# Tuning a two-helix minibinder against a sigma-70 family protein

The starting design is a 64-residue minibinder that lays two helices against an RNA polymerase sigma-70 region 2 domain-containing protein from Planctomycetaceae.

Target: MAVATDRTTEFIILFSRHSQRIYRFIRSLVDNRTDAEEIYQNTCTVLWSKFDTFETGSNFWAWSCQIVRFEVLNYRRRQNLERNIFSNEFYTRVAESAMVTVDELDQQQAALSVCFELLSQRQKEVLEKIYEPDASPNTVAQELKRTPNAIYKTLKRAHDLLFSCIQRRLHSGDLF

Starting binder: MSSSSSRDELIFKILQAIWVAKVLRKMEKAKKNGGDEEEIKKLEELLKSVFKLFLFVWEARQSQ

Predicted structure:
């Protein structure tokens, strides 16, 4: 049953639940860690760009695996043609960027821990349940006696409140 | 969430969701308003950087 939802919120939930599994699957197909990280980044971008073709309620994990396989094949073809130029320069830039922002992430995660405790009990329950393995908006909605659309709205509101709370505690404008 | 490790993992996933949501919504707004190609390209690079940053931190926390 299709439910009118914010597709961006739907993607964010599904992606955040499966992102680590997606990377592990790529690593099972690609031995080189640097290459696997590049494929992961490209795969995540492609998952978003093609998300409008993903049917709500379908198996996101299986769909992601299909896209991973295509991206691994595409990477291997590119590797034969363009390998050394992009991989060295790209990973150097990412490592430098990651080091600059790691302290900011630690501060934001600490602030988020405090902000999380300020959410209503219902908001906490929804966030905790939706990130459990095998959870779905439908199963969480059934457990909490709400509609799937209400779950999506609760998640979006909770994320917005958490974002605003983090900004206030750190006196930052944007997270970037 | 009974353990601090389990709670920290939940908080990490939520933080990733917040970062990704912020960038994706900026991209949608830019595309909807006919934003120039350079702005959209910068946002795509930012999105890739967000994915890489969270992957890097997650792997560092899983290793000993």
């Amino acid at each position: 049953m299709a439910v009118a939802t914010d597709r961006t919120t739907e993607f964010i939930i599904l992606f955040s639940r499966h992102s680590q599994r997606i990377y592990r699957f790529i690593r099972s197909l690609v031995d080189n860690r640097t290459d696997a990280e590049e494929i992961y980044q490209n795969t995540c971008t492609v998952l978003w760009s093609k998300f409008d073709t993903f049917e709500t309620g379908s198996n996101f994990w299986a769909w992601s695996c299909q896209i991973v396989r295509f991206e691994v094949l595409n990477y291997r073809r590119r590797q034969n043609l363009e390998r050394n130029i992009f991989s060295n320069e790209f990973y150097t830039r990412v490592a430098e960027s990651a080091m600059v922002t790691v302290d900011e992430l630690d501060q934001q995660q600490a602030a988020l821990s405090v902000c999380f405790e300020l959410l209503s009990q219902r908001q906490k329950e929804v966030l905790e349940k939706i990130y459990e393995p095998d959870a779905s908006p439908n199963t969480v909605a059934q457990e909490l006696k709400r509609t799937p659309n209400a779950i999506y709205k609760t998640l979006k509101r909770a994320h917005d409140l958490l974002f605003s709370c983090i900004q206030r505690r750190l006196h930052s404008g944007d997270l970037f | 969430m009974s353990s601090s490790s389990s709670r920290d993992e939940l908080i990490f996933k939520i933080l990733q969701a917040i970062w990704v949501a912020k960038v994706l919504r900026k991209m949608e707004k830019a595309k909807k308003n006919g934003g120039d190609e350079e702005e959209i390209k910068k946002l795509e690079e930012l999105l890739k950087s967000v994915f890489k940053l969270f992957l890097f931190v997650w792997e560092a926390r899983q290793s000993q």

Binder helix 1 sets Leu10, Ile11, Ile14, Leu15 and Ile18 against a largely hydrophobic surface that includes target Leu112, Phe116, Tyr131 and Phe163. Helix 2 meets target Val102 and Leu105, along with a more polar patch around target Gln20, Tyr23 and Glu37.

All structures and binding outcomes here are computational estimates, and none has been measured. Each step makes substitutions in the baseline, meaning the best binder so far.

## Step 1: p.Phe12Val + p.Lys52His

Binder Phe12 rests on target Gln109, and binder Lys52 on target Gln41 and Val94. The variant's predicted affinity, set against the baseline, comes out about even, so neither substitution is kept. Val12 only grazes target Gln109, while His52 meets target Glu37 and Gln41. Elsewhere, a new hydrogen bond to target Asn42 may help offset those lost to target Gln20 and Gln109.

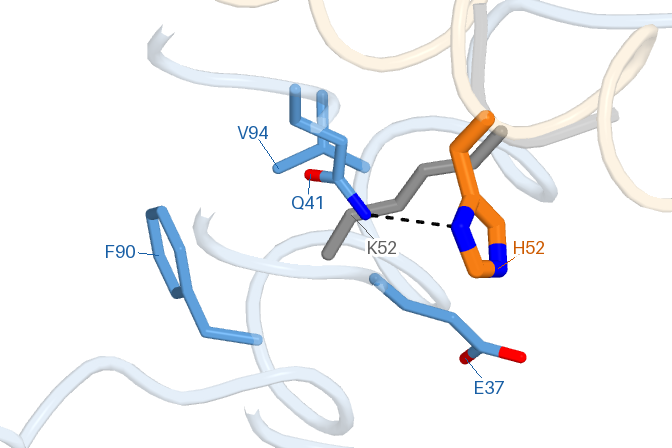
The p.Lys52His site, with the old side chain gray, the new one orange, and target Glu37, Gln41 and Val94 blue. The close-ups each come from a single predicted structure, whose polar contacts are dashed; the text counts only contacts that most of the models share.

## Step 2: p.Phe12Tyr

Binder Phe12, still against target Gln109, gains a hydroxyl. Predicted affinity falls, and phenylalanine stays. The variant cannot be placed reliably on the target, so no contacts explain the loss.

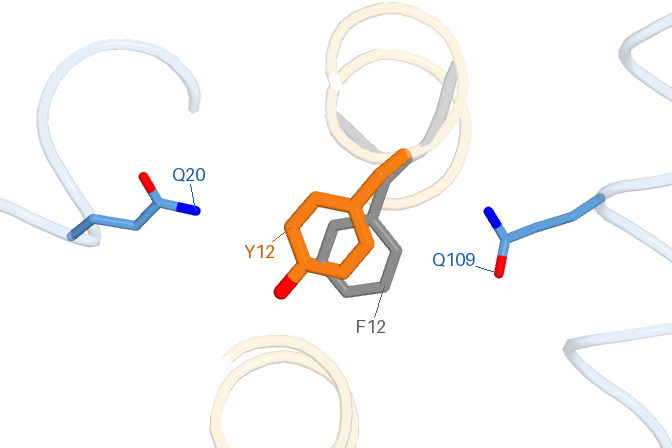
The p.Phe12Tyr site with target Gln20 and Gln109.

## Step 3: p.Glu59Lys

Binder Glu59, on helix 2, touches and hydrogen-bonds to target Tyr23, forms a salt bridge with target Arg33 and lies near target Glu37. In the lysine variant, predicted recognition of the target improves, making this the baseline. Lys59 keeps the Tyr23 interactions and pairs with Glu37 instead. Relief of repulsion between the two acids is a likely reason.

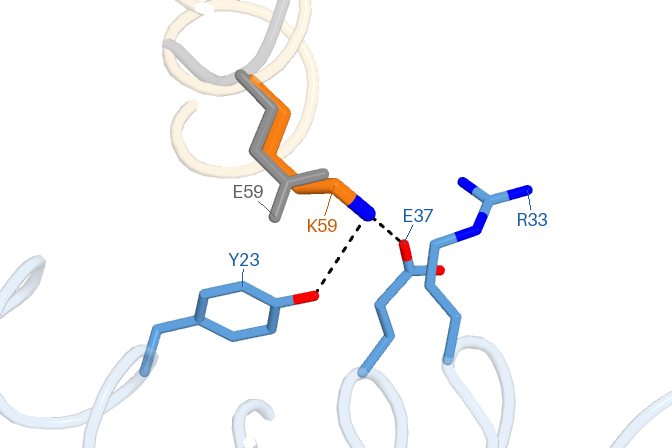
The p.Glu59Lys site with target Tyr23, Arg33 and Glu37.

## Step 4: p.Asp8His + p.Ile11Asn

Early in helix 1, Asp8 has a backbone hydrogen bond with target Gln109, and Ile11 lies against target Gln109, Leu112 and Phe116. Computed affinity comes out roughly level, and the baseline stands. His8 preserves the backbone bond. Asn11 keeps target Leu112 and hydrogen-bonds to target Ser113, perhaps compensating for hydrophobic contacts lost here and farther along the helix.

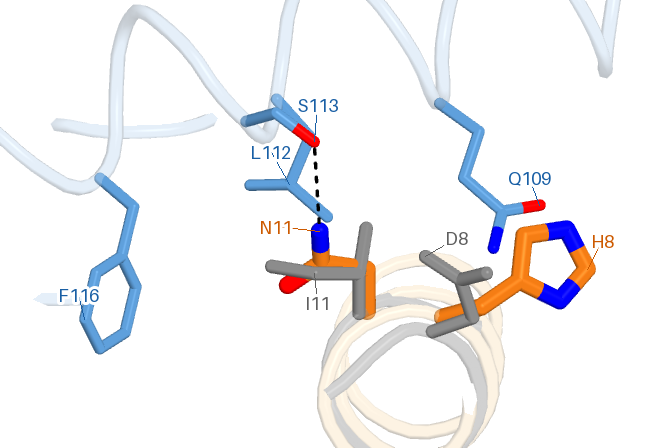
The p.Asp8His + p.Ile11Asn sites with target Gln109, Leu112, Ser113 and Phe116.

## Step 5: p.Lys59Gln

Glutamine replaces binder Lys59, the partner of target Tyr23 and Glu37, and expected affinity holds about steady. Lysine stays. Gln59 retains the Tyr23 interactions without a salt bridge, suggesting that step 3 owes more to removing a negative charge than to adding a positive one.

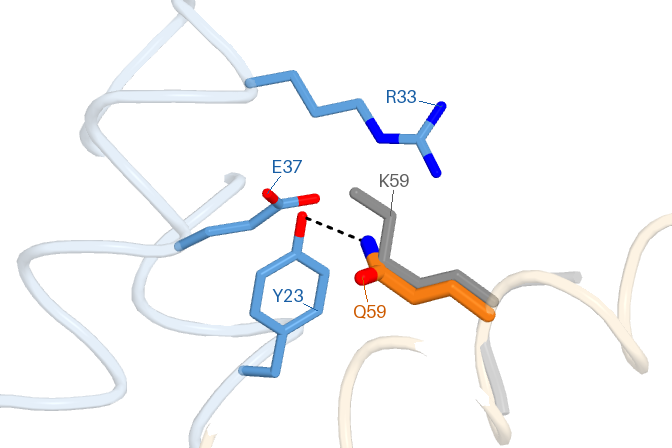
The p.Lys59Gln site with target Tyr23, Arg33 and Glu37.

## Step 6: p.Gln16Val

Binder Gln16, midway along helix 1, leans on target Phe15. With valine, modelled recognition is far poorer, and the substitution is dropped. No dependable bound arrangement emerges. Valine is shorter, nonpolar and less comfortable in a helix, any of which could contribute.

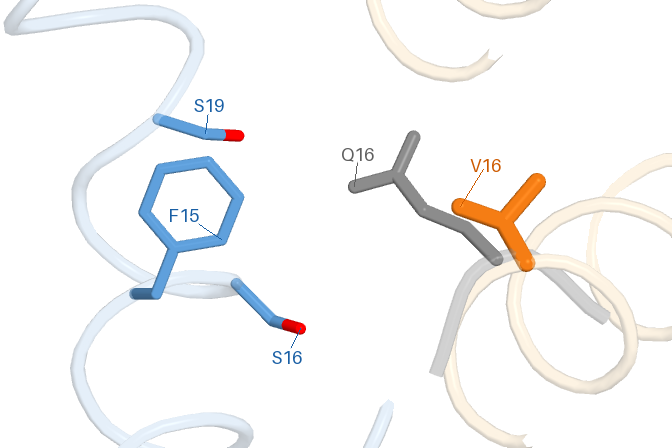
The p.Gln16Val site with target Phe15, Ser16 and Ser19.

## Step 7: p.Ala17Glu

The methyl group of binder Ala17 sits against target Ile12. The variant's predicted affinity comes out far behind the baseline, so alanine remains. The complex is too uncertain to read, but a longer, charged side chain plausibly fits badly in a close hydrophobic contact.

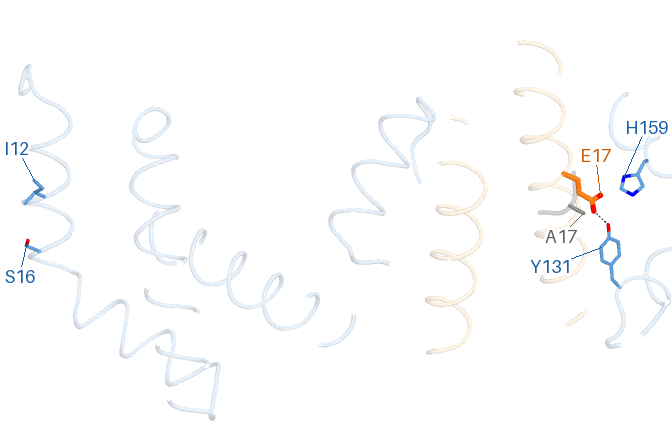
The p.Ala17Glu site with target Ile12, Ser16, Tyr131 and His159.

## Step 8: p.Leu24Tyr + p.Leu46Val

Binder Leu24 nestles among target Thr8, Phe11 and Trp48, while binder Leu46 has no consistent partner. With both replaced, computed affinity falls, and neither change is kept. Tyr24 loses target Phe11, although Val46 reaches target Phe176 and other contacts appear. Tyrosine may suit the pocket poorly, but its effect cannot be separated from the valine's.

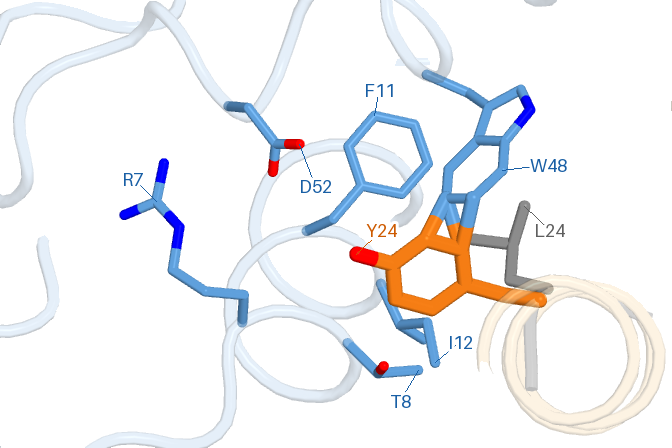
The p.Leu24Tyr site with target Thr8, Phe11 and Trp48.

## Step 9: p.Ile11Leu

Binder Ile11 contacts target Gln109, Leu112 and Phe116. In the leucine variant, predicted recognition is improved, and the substitution carries forward. Leu11 keeps those partners and adds target Ser113, though binder Ile18 loses target Leu112. Moving the branch away from the backbone may improve the fit and favor the helix while preserving hydrophobic bulk.

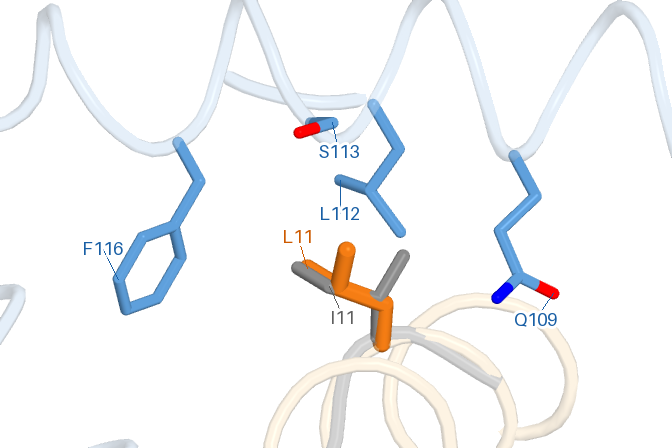
The p.Ile11Leu site with target Gln109, Leu112, Ser113 and Phe116.

## Step 10: p.Leu10Phe + p.Leu24Ile + p.Phe56Glu

In the baseline, binder Leu10 touches target Glu128 and Tyr131, binder Leu24 touches target Thr8, Phe11 and Trp48, and binder Phe56 touches target Val102. Modelled affinity comes out ahead, and all three substitutions are adopted.

Phe10 adds target Phe116 and Leu127, while binder Arg7 and Leu11 let go of Phe116. Ile24 keeps the same neighbors, and Glu56 ends up near the like-charged target Glu37. The ring's wider reach is an appealing explanation, but no variant isolates it.

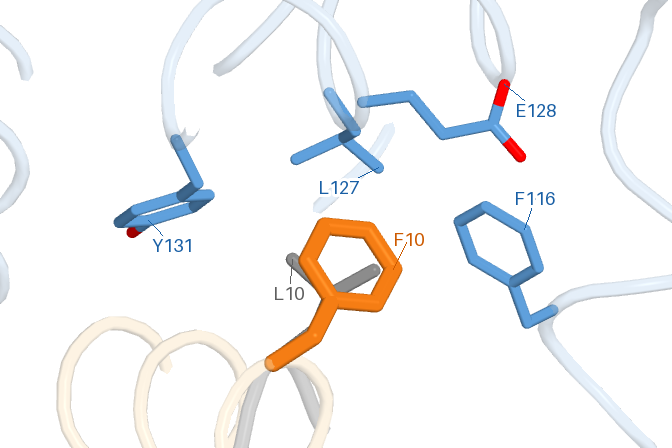
The p.Leu10Phe site with target Phe116, Leu127, Glu128 and Tyr131.

## Step 11: p.Glu56Tyr

Tyrosine replaces binder Glu56 near target Glu37, and predicted affinity holds roughly steady, leaving glutamate in place. Tyr56 finds no lasting partner. Removing this acid brings no evident benefit, unlike at binder position 59, perhaps because position 56 is more peripheral.

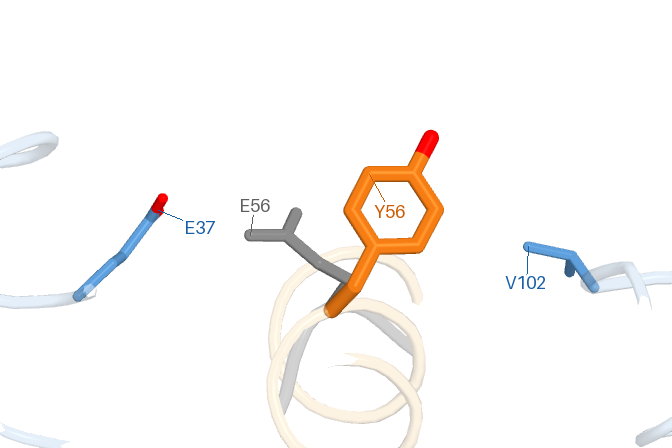
The p.Glu56Tyr site with target Glu37 and Val102.

## Step 12: p.Phe54Leu

Binder Phe54, on helix 2, presses against target Leu105. With leucine, computed recognition is poorer, so the ring stays. Leu54 hardly reaches Leu105, and binder Leu15 and Gln16 lose contacts despite gains elsewhere. The larger side chain probably fills space that leucine cannot.

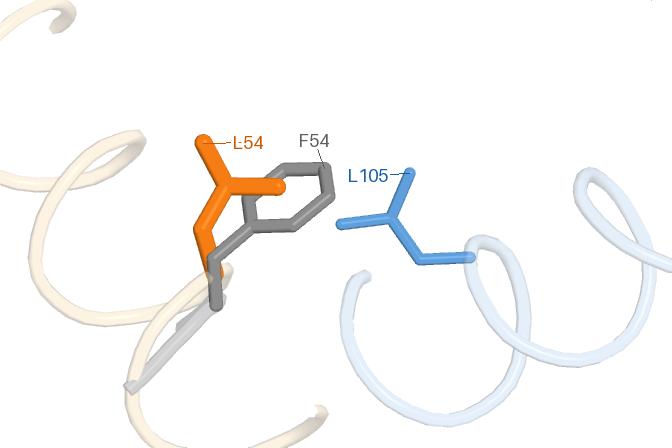
The p.Phe54Leu site with target Leu105.

## Step 13: p.Lys13Glu + p.Ile18Phe + p.Glu56Tyr

Binder Lys13 lies on target Tyr131, binder Ile18 on target His159, Leu162 and Phe163, and binder Glu56 near target Glu37. Expected affinity comes out far behind, and the set is discarded.

Glu13 still touches target Tyr131, and Tyr56 meets target Val102. Phe18 shifts to target Phe163 and Ile166, while binder Ile14 loses target Phe116 and Leu127. Since p.Glu56Tyr alone changes little, the likelier causes are the charge reversal at 13, a bulky Phe18 displacing helix 1, or both.

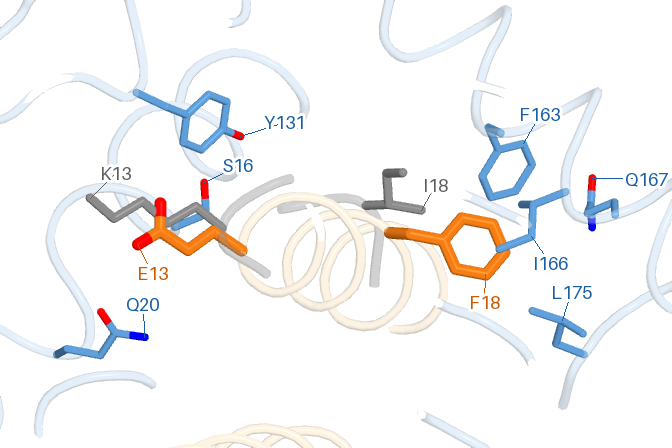
The p.Lys13Glu + p.Ile18Phe sites with target Tyr131, Phe163 and Ile166.

## Step 14: p.Ile18Leu + p.Ile24Met + p.Glu56His

This step alters binder Ile18 (against target His159, Leu162 and Phe163), Ile24 (against target Thr8, Phe11 and Trp48) and Glu56 (near target Glu37). Predicted affinity falls, and the baseline stands. Leu18 loses target Phe163, Met24 keeps its neighbors, and His56 has no stable contact. Binder Val20 also leaves target Ile12. Looser helix 1 packing may be responsible, though no single substitution can be blamed.

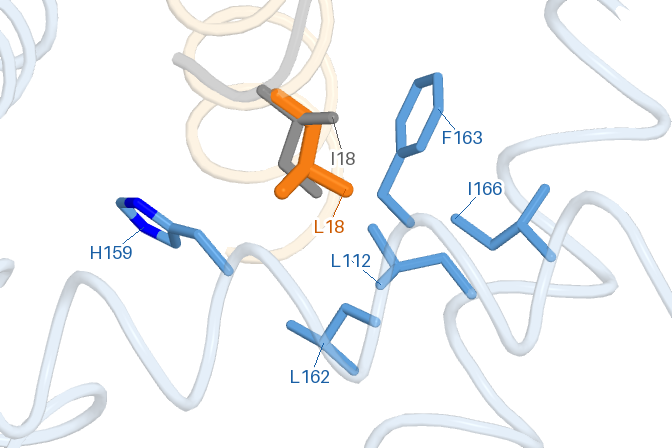
The p.Ile18Leu site with target His159, Leu162 and Phe163.

## Step 15: p.Lys13Ile + p.Ile14Phe + p.Arg25Gln

Binder Lys13 touches target Tyr131, and binder Ile14 sits among target Leu112, Phe116, Leu127 and Tyr131. Binder Arg25 forms a salt bridge with target Asp6, hydrogen-bonds to target Thr9 and touches target Thr8 and Lys156. In this variant, modelled recognition is far poorer, and nothing carries forward. Without a trustworthy complex, crowding at 14 and loss of the salt bridge are only candidate explanations.

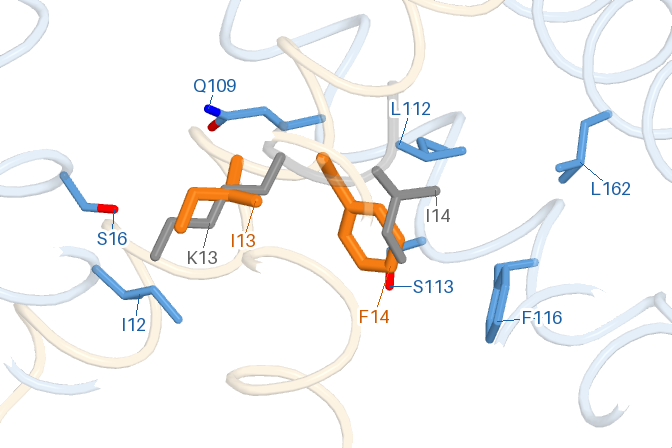
The p.Lys13Ile + p.Ile14Phe sites with target Ile12, Ser16, Leu112 and Phe116.

## Step 16: p.Trp19Gln + p.Lys48Arg

Binder Trp19 rests on and hydrogen-bonds to target Gln108, while binder Lys48 only brushes target Gln41, Asn42, Thr45 and Tyr91. Computed affinity comes out ahead, and both substitutions join the baseline. Gln19 keeps the hydrogen bond without the bulky ring, and Arg48 forms one with target Asn42. Either pairing with a target amide could account for the gain.

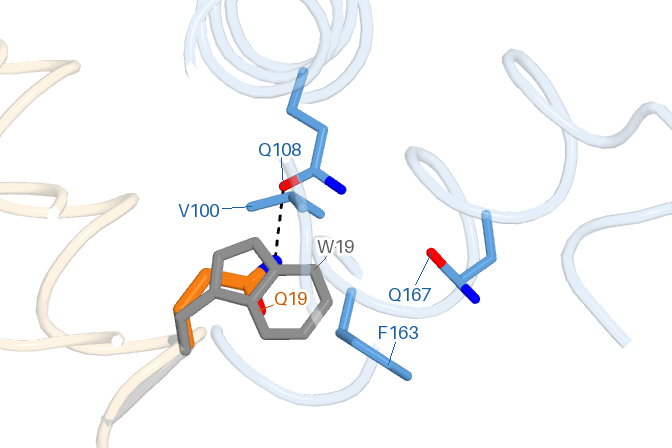
The p.Trp19Gln site with target Val100, Gln108, Phe163 and Gln167.

## Step 17: p.Ala17Val + p.Arg61Val

Binder Ala17 touches target Ile12, and binder Arg61 makes a salt bridge with target Asp106 and a hydrogen bond with target Gln109. With valine at both sites, predicted affinity falls sharply, and the pair is dropped. The binder's placement becomes uncertain. Crowding at 17 would agree with step 7, but losing the arginine could matter as much.

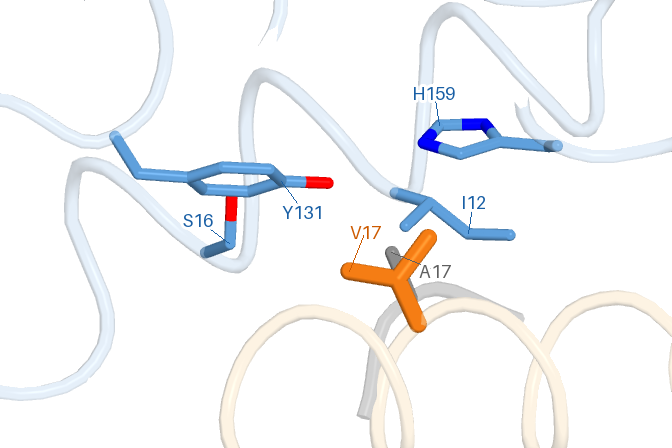
The p.Ala17Val site with target Ile12, Ser16, Tyr131 and His159.

## The resulting design

The best design overall comes from step 16: MSSSSSRDEFLFKILQAIQVAKVIRKMEKAKKNGGDEEEIKKLEELLRSVFKLFLEVWKARQSQ

It carries p.Leu10Phe + p.Ile11Leu + p.Trp19Gln + p.Leu24Ile + p.Lys48Arg + p.Phe56Glu + p.Glu59Lys. Its interface is modelled with confidence, and it is predicted to bind far better than the start.

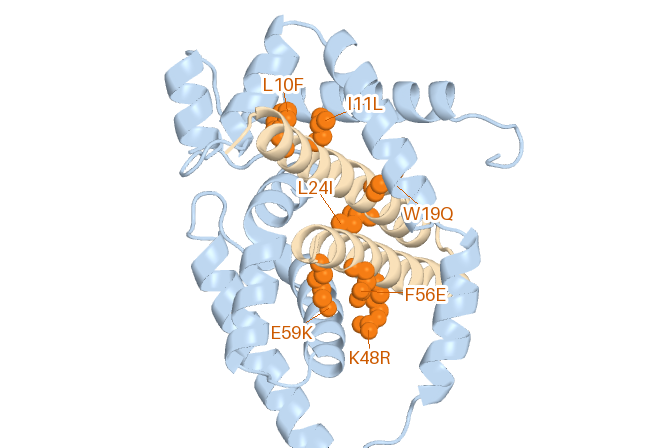
The final complex, with the target pale blue, the binder pale orange and side chains that differ from the start as orange spheres.

## What this target wants from a binder

The predictions favor a closely fitted hydrophobic face on helix 1. Binder Phe10, Leu11 and Ile14 cover the patch around target Leu112, Phe116 and Tyr131, binder Ile18 meets target His159, Leu162 and Phe163, and binder Ile24 meets target Phe11 and Trp48. Single substitutions support leucine at 11, glutamine at 16 and a small alanine at 17, while the evidence for the other helix 1 preferences comes from combinations.

On helix 2, they favor a large phenylalanine at 54 against target Leu105, and lysine or glutamine at 59 to hydrogen-bond with target Tyr23. Hydrogen-bonding side chains at binder positions 19, 48 and 61 appear to suit target Gln108, Asn42 and Gln109, respectively. Position 56 accepts glutamate and tyrosine about equally.

The predictions argue against an acid at binder position 59 or 17, valine at 16, tyrosine at 12 and leucine at 54. Added bulk at 14, 17, 18 or 24, and removal of binder Lys13, Arg25 or Arg61, also call for caution, since each appears in a combination predicted to weaken binding.